# Sequential Mutation of a Minibinder against Lactoylglutathione Lyase

The target is lactoylglutathione lyase from Hungatella, and the binder is an 81-residue minibinder.

Target sequence: MEKRKGIINPKTCCQVGLVARDIEKTAALYAEVFGVPMPEINSMPPVEVAQTKFRGIASGTQARLCGFDMGQLFLEIMEPDECDSSWKEALGDKDVVFHHVGFMVDDLEEAIAFFEDRGCPVRHHGKYPGGEYLLPESMEKYGILFNLKYEPEG

Starting binder sequence: MSEEERIERKIREIREEFKELEEEIKDIDDPAKKANRVYKRWLKVVKDLNIASNEELIKAANKVFRFLISKYGGARFRFRI

Predicted complex (target, then binder):
Amino acid sequence: MEKRKGIINPKTCCQVGLVARDIEKTAALYAEVFGVPMPEINSMPPVEVAQTKFRGIASGTQARLCGFDMGQLFLEIMEPDECDSSWKEALGDKDVVFHHVGFMVDDLEEAIAFFEDRGCPVRHHGKYPGGEYLLPESMEKYGILFNLKYEPEG
Amino acid sequence: MSEEERIERKIREIREEFKELEEEIKDIDDPAKKANRVYKRWLKVVKDLNIASNEELIKAANKVFRFLISKYGGARFRFRI
């Protein structure tokens, strides 16, 4: 039987992401649950580096972020500003929500095409130091908002 | 000063900033704390040297950042968004 090539290698799962109204409050809750110190809270990269697009439109969104090392996975907590983003949209008027599951991919363009062919166009795209990430509109069809991360060699 | 000389000078400044960082963190045991210091230095470098809009300079800074995160930060704490 021929071995099927998937678009996401499940063993590259690296992150679970939450969005919170108040990052200090949510991080403190998880620090208590895990029995570990509060993590440091950082700003995301400047707008010129982050180059965020929400549904194809450039957004100046900024956010604070922190997280916890869970071994294979990193639990990311993000506190977004009021600019348009997948984070702001998901948070709405709630205090904290589950947002995404992160995977490393080898070919971001192939992954984009795969999900577009299945009715899941790009919702949110941005960059971080040494990589970029992309969220297809995957929630309705798959029950998960994928966060596809691509890191070319430097 | 030529644009090439300005770029070369800023690349040297980027490298020096991260050399200084490595001395600052050499005695820190916690990989998460080391990774945080690397990211904070990257933020400082990007802002203080005003390189965010220069493709060559931001690539140089990102290359050093990724090297140091791999060296000190452990496999899972990579400041991915």
């Amino acid at each position: 039987m021929e071995k099927r090539k998937g678009i996401i290698n499940p063993k590259t799962c690296c992150q679970v992401g939450l969005v919170a109204r108040d990052i200090e409050k949510t991080a403190a809750l998880y620090a208590e649950v895990f029995g570990v110190p509060m993590p440091e809270i950082n700003s995301m990269p400047p707008v010129e580096v982050a180059q965020t697009k929400f549904r194809g439109i450039a957004s100046g969104t900024q956010a604070r972020l922190c997280g916890f090392d869970m071994g294979q996975l990193f639990l990311e907590i993000m506190e977004p500003d009021e600019c348009d983003s997948s984070w702001k949209e998901a948070l709405g008027d709630k205090d904290v929500v589950f947002h995404h599951v992160g995977f490393m991919v080898d070919d971001l363009e192939e992954a984009i095409a795969f999900f577009e062919d299945r009715g899941c166009p790009v919702r949110h795209h941005g960059k971080y130091p040494g990589g970029e990430y992309l969220l297809p509109e995957s929630m309705e069809k798959y029950g998960i908002l994928f966060n596809l991360k691509y890191e070319p060699e430097g | 000063m030529s644009e090439e000389e300005r770029i070369e000078r800023k690349i040297r400044e980027i490298r020096e900033e991260f050399k200084e960082l490595e001395e600052e963190i050499k005695d820190i045991d916690d990989p998460a704390k080391k990774a945080n210091r690397v990211y904070k230095r990257w933020l400082k470098v990007v802002k203080d040297l005003n390189i965010a809009s220069n493709e060559e300079l931001i690539k140089a800074a990102n290359k050093v950042f990724r090297f140091l995160i791999s060296k000190y930060g452990g496999a899972r704490f990579r400041f991915r968004i």

Every structure described here is modelled, and every verdict on binding rests on a computed estimate of the interface, not on a measurement.

## N36L, A52N and N62S

With N36L, A52N and N62S, binding is predicted to come out far weaker than for the working design, here the starting binder. Asn36, on the binder's helix 2, packs on target Glu40 and hydrogen-bonds to target Asn42; Leu36 keeps only the packing. In the loop that follows, Asn52 packs on target Glu48, which Ala52 only grazes. On helix 3, Ser62 keeps the contact with target Pro129 but loses the one with Gly130. A likely factor is that leucine cannot replace the polar bond to Asn42. The working design is unchanged.

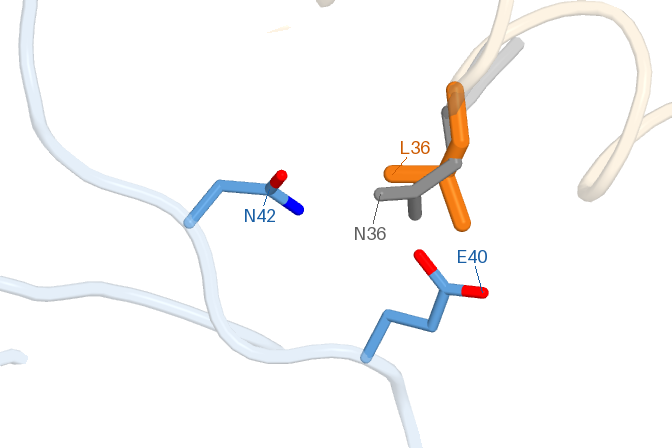
Close-up of N36L, with the old side chain in gray, the new one in orange and target residues Glu40 and Asn42 in blue. Dashes in these pictures mark polar contacts in a single prediction; the text goes by what most predictions agree on, which may be fewer bonds.

## K40E, R66Y, F79L and R80M

Following K40E, R66Y, F79L and R80M, the target is predicted to be bound worse than by the working design. Lys40, on helix 2, forms a salt bridge with target Glu40, whereas Glu40 in the binder sets like charge beside it. In the C-terminal loop, Arg80 bridges target Glu151 and its backbone bonds to Gln15; Met80 retains only packing on Tyr128. Leu79 loses the slight contacts of Phe79. Tyr66, on helix 3, still hydrogen-bonds to Glu151, but without arginine's charge. The loss of charge pairing probably contributes. None of the four mutations is kept.

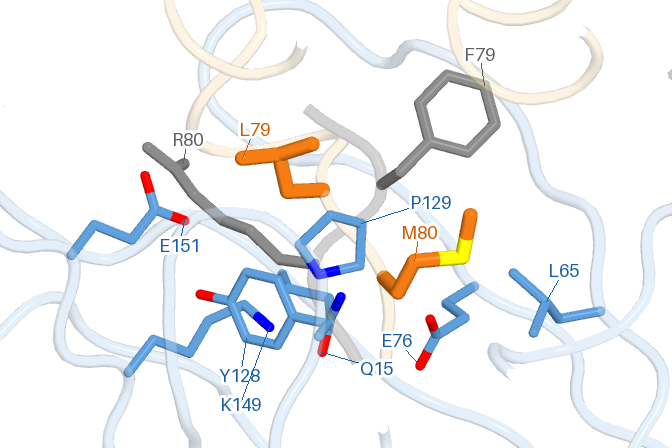
Close-up of R80M and F79L, with target residues Gln15, Leu65, Glu76, Tyr128, Pro129, Lys149 and Glu151.

## A32Q and F77G

The interaction between the target and the A32Q/F77G mutant is predicted to benefit, relative to the working design. Gln32, on helix 2, merely grazes target Asp69, where Ala32 has no steady contact. In the C-terminal loop, Phe77 packs on target Phe74; Gly77 gives up that aromatic contact, but its backbone hydrogen-bonds to Gln15. Neighbouring Ala75 now packs on Asp69 and Phe74. Glycine's small size may let the loop settle closer, though the two mutations are not separated. Both are carried forward.

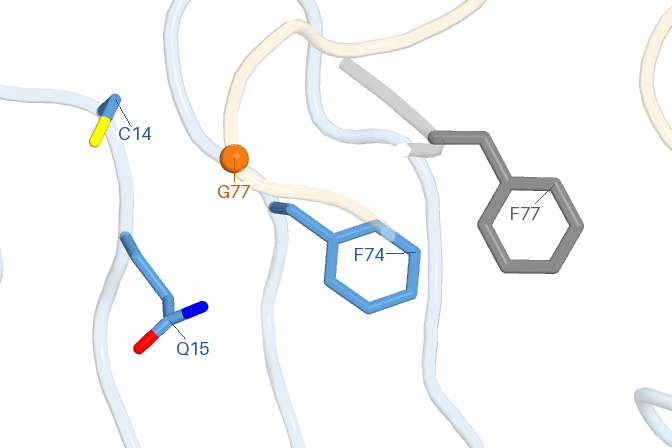
Close-up of F77G, with the old binder laid onto the new pose and target residues Cys14, Gln15 and Phe74.

## W42F and R66Q

With W42F and R66Q, binding is predicted to come out weaker than for the working design. Trp42, on helix 2, packs on target Pro45, Pro46, Val49 and Pro129; the smaller Phe42 keeps only Pro129. On helix 3, Gln66 preserves the side-chain hydrogen bond to the backbone of Pro129 and exchanges packing on Tyr128 for packing on Pro129 and Gly130. The reduced aromatic surface at position 42 is one possible cause, but the pair cannot be divided. Neither mutation is retained.

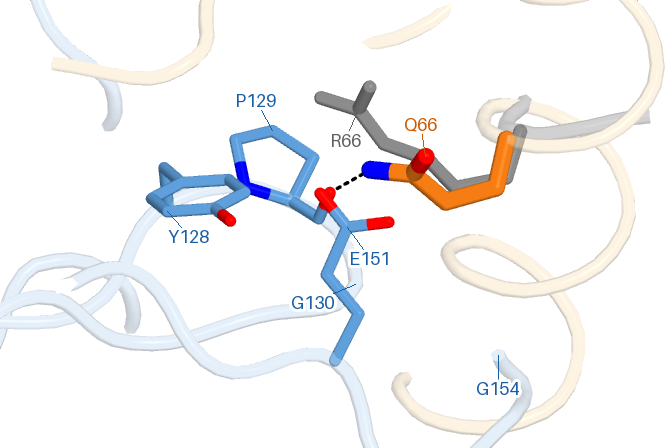
Close-up of R66Q, with target residues Tyr128, Pro129, Gly130, Glu151 and Gly154.

## S70K, R78M, R80S and I81P

Following S70K, R78M, R80S and I81P, the target is predicted to be bound better than by the working design. Lys70, on helix 3, has no steady target contact, like Ser70 before it. The other three changes lie in the C-terminal loop. Met78 packs on target Phe74, as Arg78 does. Ser80 gives up the salt bridge to Glu151 but hydrogen-bonds to Lys149, and Arg76 takes over the bridge. Pro81 still packs on Trp87, Tyr128 and Tyr133, and its backbone keeps its bonds to Asn147 and Lys149. A small polar residue at 80 plausibly suits Lys149 better than a second positive charge. All four mutations join the working design.

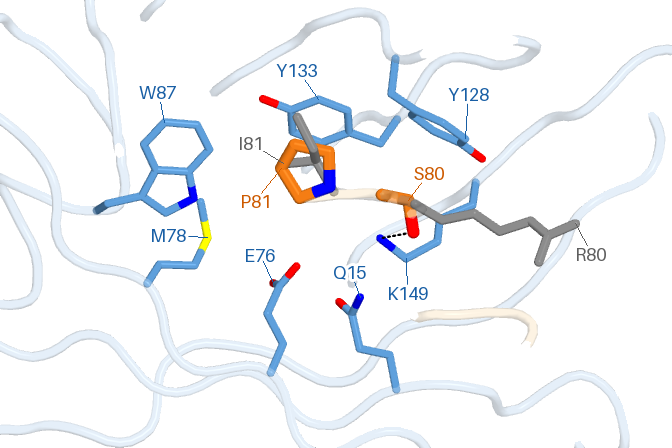
Close-up of I81P and R80S, with target residues Gln15, Glu76, Met78, Trp87, Tyr128, Tyr133 and Lys149.

## M78R and S80R

The interaction between the target and the M78R/S80R mutant is predicted to suffer, relative to the working design. Both mutations restore starting residues in the C-terminal loop. Arg78 packs on target Phe74, just as Met78 does. Arg80 regains the salt bridge to Glu151, but Ser80's side-chain hydrogen bond to Lys149 disappears, as does Arg76's bridge to Glu151. Placing another positive charge near Lys149 may be unfavourable. The working design keeps Met78 and Ser80.

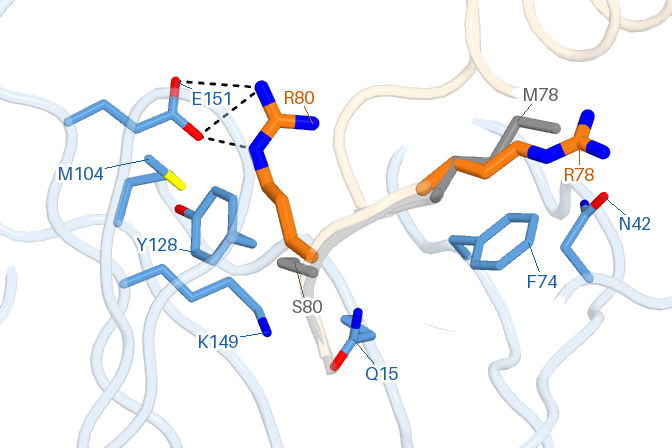
Close-up of S80R and M78R, with target residues Gln15, Asn42, Phe74, Met104, Tyr128, Lys149 and Glu151.

## F65Y, R76S and S80F

With F65Y, R76S and S80F, binding is predicted to come out weaker than for the working design. Tyr65, on helix 3, packs on target Pro129 as Phe65 does. In the C-terminal loop, Ser76 bonds to Asp69 but loses Arg76's salt bridge with Glu151 and its packing on Cys14 and Met104. Phe80 packs on Pro45, Tyr128 and Pro129, yet cannot make serine's side-chain hydrogen bond to Lys149. These polar losses are a reasonable, if unproven, explanation. All three mutations are dropped.

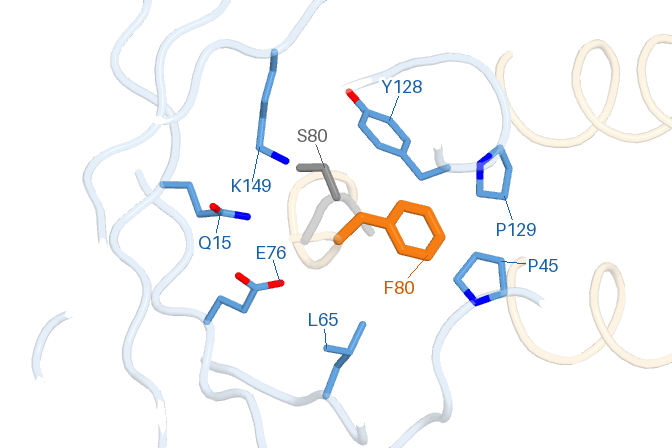
Close-up of S80F, with target residues Gln15, Pro45, Leu65, Glu76, Tyr128, Pro129 and Lys149.

## Y39E and F65W

Following Y39E and F65W, the target is predicted to be bound worse than by the working design. Tyr39, on helix 2, packs on target Asn42, and its side chain hydrogen-bonds to the backbone of Ser43; Glu39 only grazes Asn42. On helix 3, Trp65 extends Phe65's packing from Pro129 to Gly130. The negative charge of Glu39, in a region that includes target Glu40, may be unwelcome, and the gain at position 65 does not offset the deficit. The working design stands.

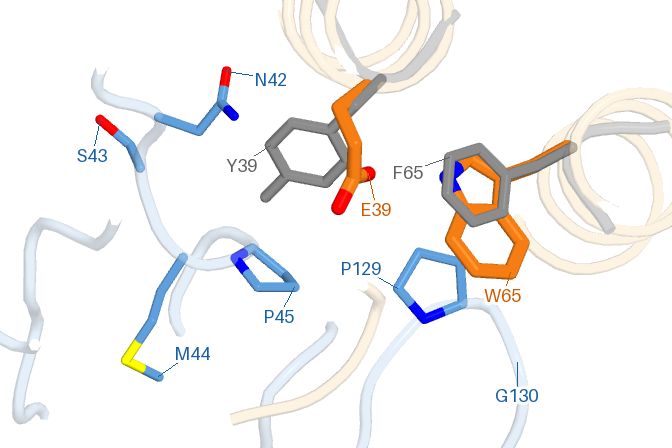
Close-up of Y39E and F65W, with target residues Asn42, Ser43, Met44, Pro45, Pro129 and Gly130.

## Y39S, N62F and R76I

The interaction between the target and the Y39S/N62F/R76I mutant is predicted to suffer, relative to the working design. Ser39, on helix 2, bonds to target Asn42 but loses tyrosine's bond to the backbone of Ser43. Phe62, on helix 3, gains packing on Tyr128 and Glu151. In the C-terminal loop, uncharged Ile76 cannot form Arg76's salt bridge with Glu151. The binder also shifts on the target, and Lys40 loses its bridge to Glu40, so no single substitution accounts for the result. None is kept.

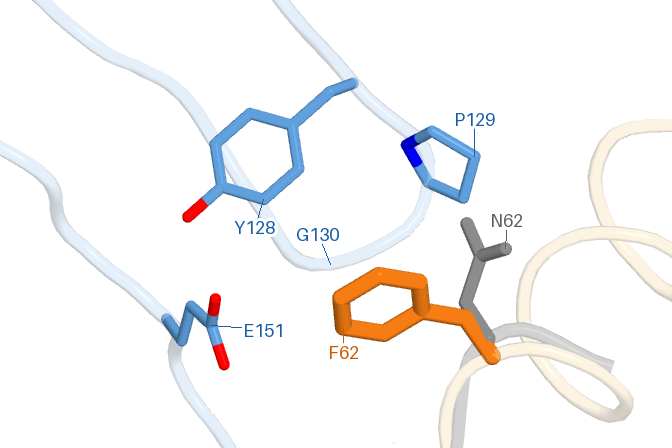
Close-up of N62F, with the old binder laid onto the new pose and target residues Tyr128, Pro129, Gly130 and Glu151.

## E13L, W42F and N62G

With E13L, W42F and N62G, binding is predicted to come out stronger than for the working design. Position 13, on helix 1, has no steady target contact before or after. Phe42, on helix 2, again keeps only Trp42's packing on target Pro129, and Gly62, on helix 3, merely grazes Pro129 and Gly130. Elsewhere, Leu43 packs on Pro45, and Glu55 forms a salt bridge with Lys127. Smaller side chains may allow these neighbours to engage, but the direct contacts alone do not explain the gain. All three mutations are carried forward.

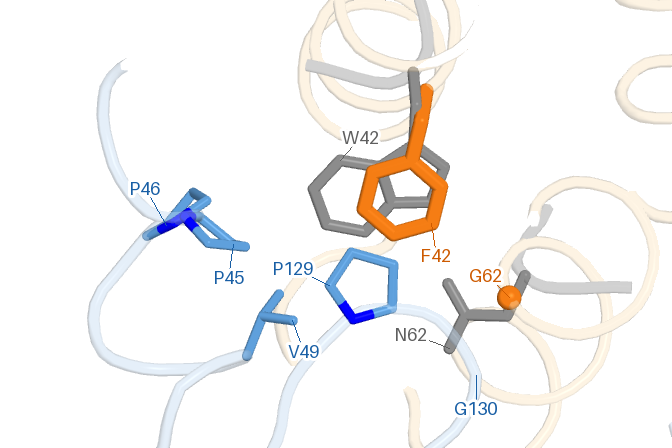
Close-up of W42F and N62G, with target residues Pro45, Pro46, Val49, Pro129 and Gly130.

## A52V and F65K

Following A52V and F65K, the target is predicted to be bound far worse than by the working design. Val52, in the loop after helix 2, loses Ala52's slight contacts with target Glu48 and Val49. On helix 3, Phe65 packs on Pro129, while Lys65 only grazes Tyr128. Arg66 also loses its contacts with Tyr128, Pro129 and Gly130. Replacing an aromatic ring with a charged chain beside proline is a plausible cause. Both mutations are discarded.

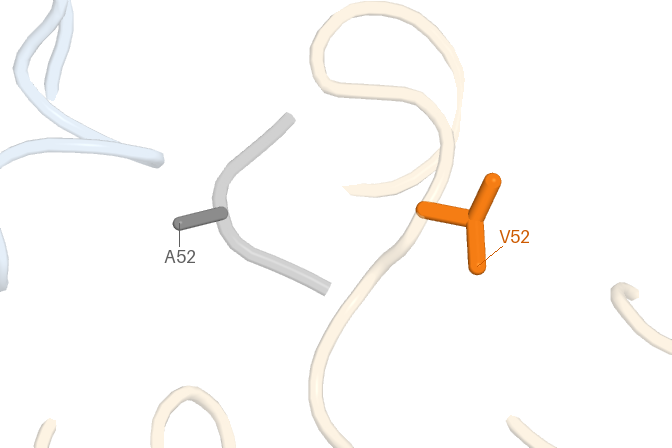
Close-up of A52V, with the old binder laid onto the new pose and no target residue close enough to be drawn.

## L43Y and E55K

The interaction between the target and the L43Y/E55K mutant is predicted to suffer greatly, relative to the working design. Tyr43, on helix 2, makes more contacts than Leu43: it still packs on target Pro45 and adds side-chain hydrogen bonds to the backbone of Ser43 and Met44. On helix 3, however, Lys55 replaces Glu55's salt bridge to Lys127 with like charge. That reversal may outweigh the new contacts. The working design keeps Leu43 and Glu55.

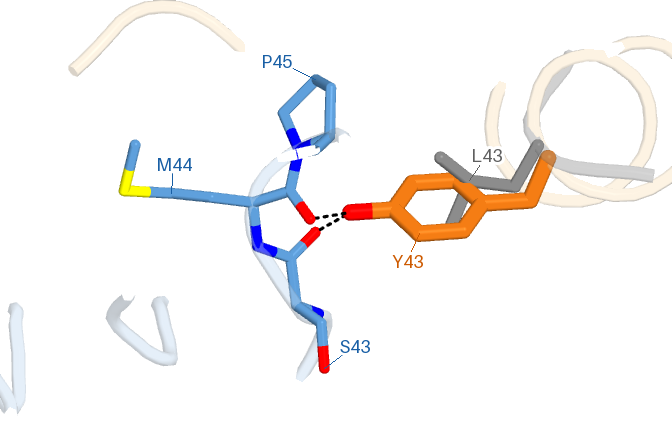
Close-up of L43Y, with target residues Ser43, Met44 and Pro45.

## Y39N, R66Y and G77Y

With Y39N, R66Y and G77Y, binding is predicted to come out far weaker than for the working design. Asn39, on helix 2, only grazes target Asn42 and Ser43. Tyr66, on helix 3, packs on Glu151 and Glu153 but lacks Arg66's salt bridge to Glu151 and its bond to the backbone of Pro129. In the C-terminal loop, Tyr77 gains packing on Cys14, Phe74 and Met104 and keeps the backbone bond to Gln15. The lost charge pairing at 66 probably matters. No mutation is retained.

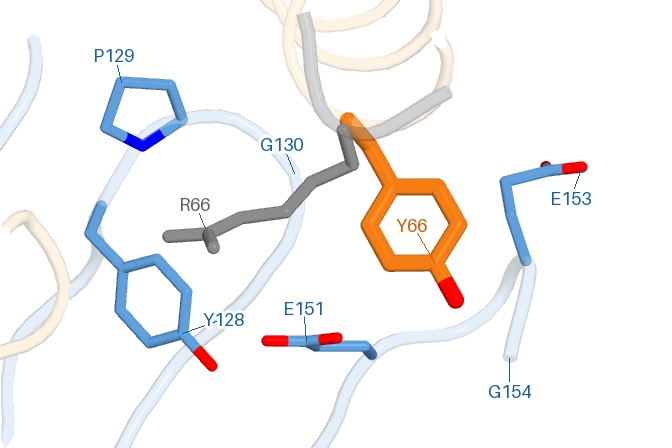
Close-up of R66Y, with target residues Tyr128, Pro129, Gly130, Glu151, Glu153 and Gly154.

## Y39W, S53A and I58M

Following Y39W, S53A and I58M, the target is predicted to be bound far worse than by the working design. Trp39, on helix 2, packs on target Asn42, Pro45 and Pro129 but lacks Tyr39's hydrogen bond to the backbone of Ser43. Ala53, in the following loop, loses a slight contact with Glu48, and Met58, on helix 3, still packs on Val49. The salt bridge between Glu55 and Lys127 is also lost. Extra aromatic surface evidently does not compensate in the prediction. The mutations are not kept.

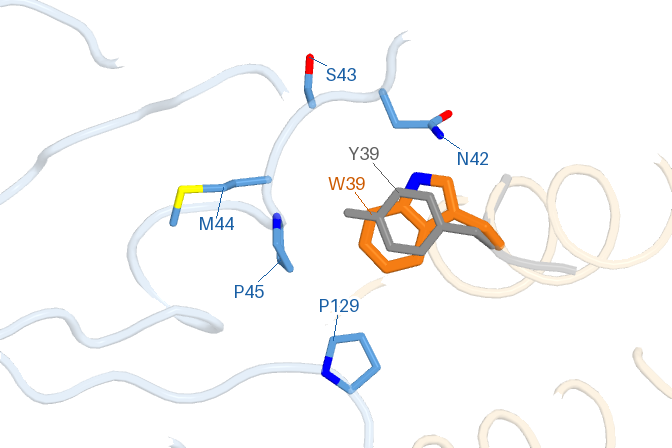
Close-up of Y39W, with target residues Asn42, Ser43, Met44, Pro45 and Pro129.

## G62H, K63H, F65E and M78Y

The interaction between the target and the G62H/K63H/F65E/M78Y mutant is predicted to suffer greatly, relative to the working design. Three changes lie on helix 3: His62 packs on target Pro129 and Gly130, His63 loses a slight contact with Glu153, and Glu65 barely reaches Pro129, on which Phe65 packs. In the C-terminal loop, Tyr78 packs on Phe74 as Met78 does. A charged group is a poor substitute for phenylalanine against proline, which may contribute. The working design is unchanged.

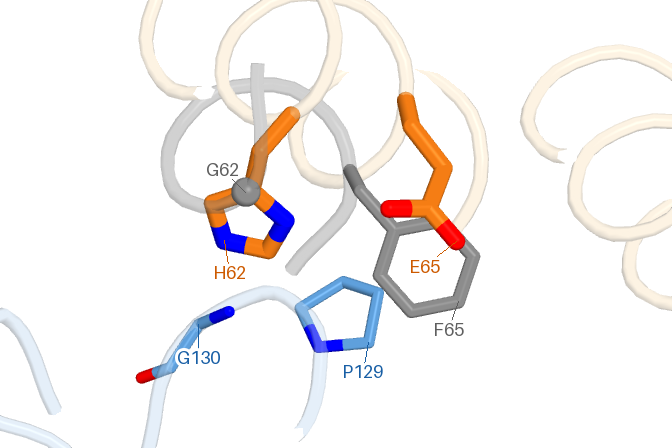
Close-up of G62H and F65E, with target residues Pro129 and Gly130.

## G62S, S80R and P81F

With G62S, S80R and P81F, binding is predicted to come out weaker than for the working design. Ser62, on helix 3, packs on target Pro129. In the C-terminal loop, Arg80 recovers the salt bridge to Glu151, but Arg66 loses its own. Phe81 adds packing on Met44, Pro45 and Leu65, while its backbone loses the bond to Lys149. The exchange brings no net gain in charge pairing, which may help explain the result. All three mutations are dropped.

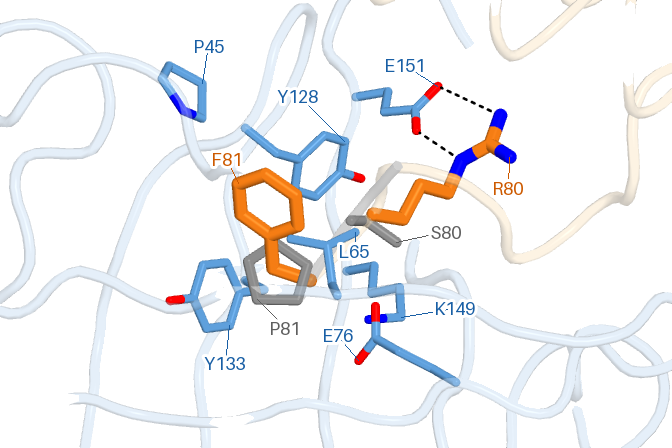
Close-up of P81F and S80R, with target residues Pro45, Leu65, Glu76, Tyr128, Tyr133, Lys149 and Glu151.

## A52P and R66I

Following A52P and R66I, the target is predicted to be bound worse than by the working design. Pro52, in the loop after helix 2, packs on target Glu48. On helix 3, Ile66 packs on Pro129 and Gly130 but loses both the salt bridge to Glu151 and the side-chain bond to the backbone of Pro129. An uncharged, nonpolar chain can supply neither, a likely handicap. Ala52 and Arg66 remain.

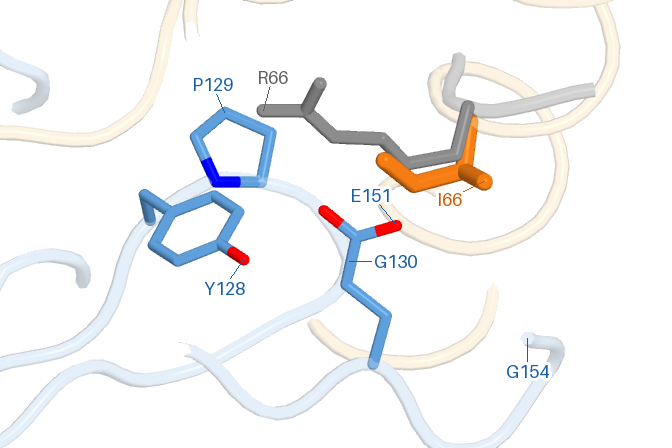
Close-up of R66I, with target residues Tyr128, Pro129, Gly130, Glu151 and Gly154.

## A52Y, A75S and S80F

The interaction between the target and the A52Y/A75S/S80F mutant is predicted to suffer greatly, relative to the working design. Tyr52, in the loop after helix 2, packs on target Glu48 and Val49. In the C-terminal loop, Ser75 loses packing on Asp69, and Phe80 gains packing on Pro45 and Pro129 but loses serine's side-chain bond to Lys149. Contacts made by Leu43, Ile58 and Phe65 also vanish. The larger side chains may disturb this neighbouring packing. None of the mutations is kept.

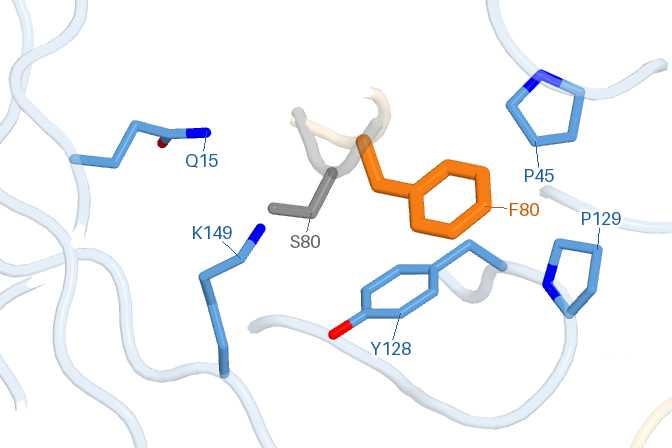
Close-up of S80F, with target residues Gln15, Pro45, Tyr128, Pro129 and Lys149.

## The Overall Best Design

The best design overall is the working design formed at E13L, W42F and N62G, which also carries A32Q, F77G, S70K, R78M, R80S and I81P. It is predicted to bind far better than the starting binder, and its modelled interface is confident.

Final binder sequence: MSEEERIERKIRLIREEFKELEEEIKDIDDPQKKANRVYKRFLKVVKDLNIASNEELIKAAGKVFRFLIKKYGGARGMFSP

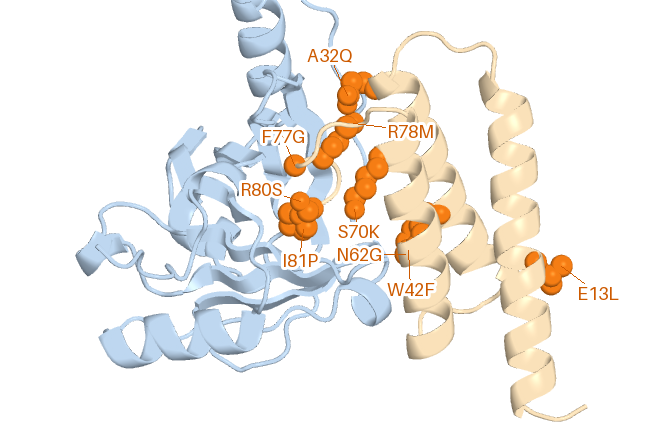
The whole final complex, with the target in pale blue, the binder in pale orange and the side chains that differ from the start as orange spheres.

## What This Target Wants from a Binder

The predictions favor three linked regions. On helix 2, Tyr39 contacts target Asn42 and Ser43, and its replacement by Glu, Ser, Asn or Trp always accompanies a weaker prediction. Lys40 suits target Glu40, and Asn36 suits Asn42. Position 42 tolerates Phe, which appears in both a weaker and a stronger mutant.

On helix 3, the predictions favor Phe65 against Pro129; Tyr, Trp, Lys and Glu all appear in weaker mutants. Arg66 pairs with Glu151, and Tyr, Gln and Ile do not replace it successfully. Glu55 complements Lys127. Gly62 belongs to an improved combination, although its own share is unknown.

In the C-terminal loop, the favored set is Gly77, Met78, Ser80 and Pro81, which rely on backbone bonds as well as packing. Arg and Phe at position 80 each fall in two weaker mutants. Arg76 is also best kept.

The advice is therefore to match charge to charge, keep aromatic residues at 39 and 65, and avoid bulk at 80 and like charges facing Glu40 or Lys127. Added contacts alone are a poor guide, since several weaker mutants gain them. Because every mutant combines mutations, these preferences remain provisional for any single position.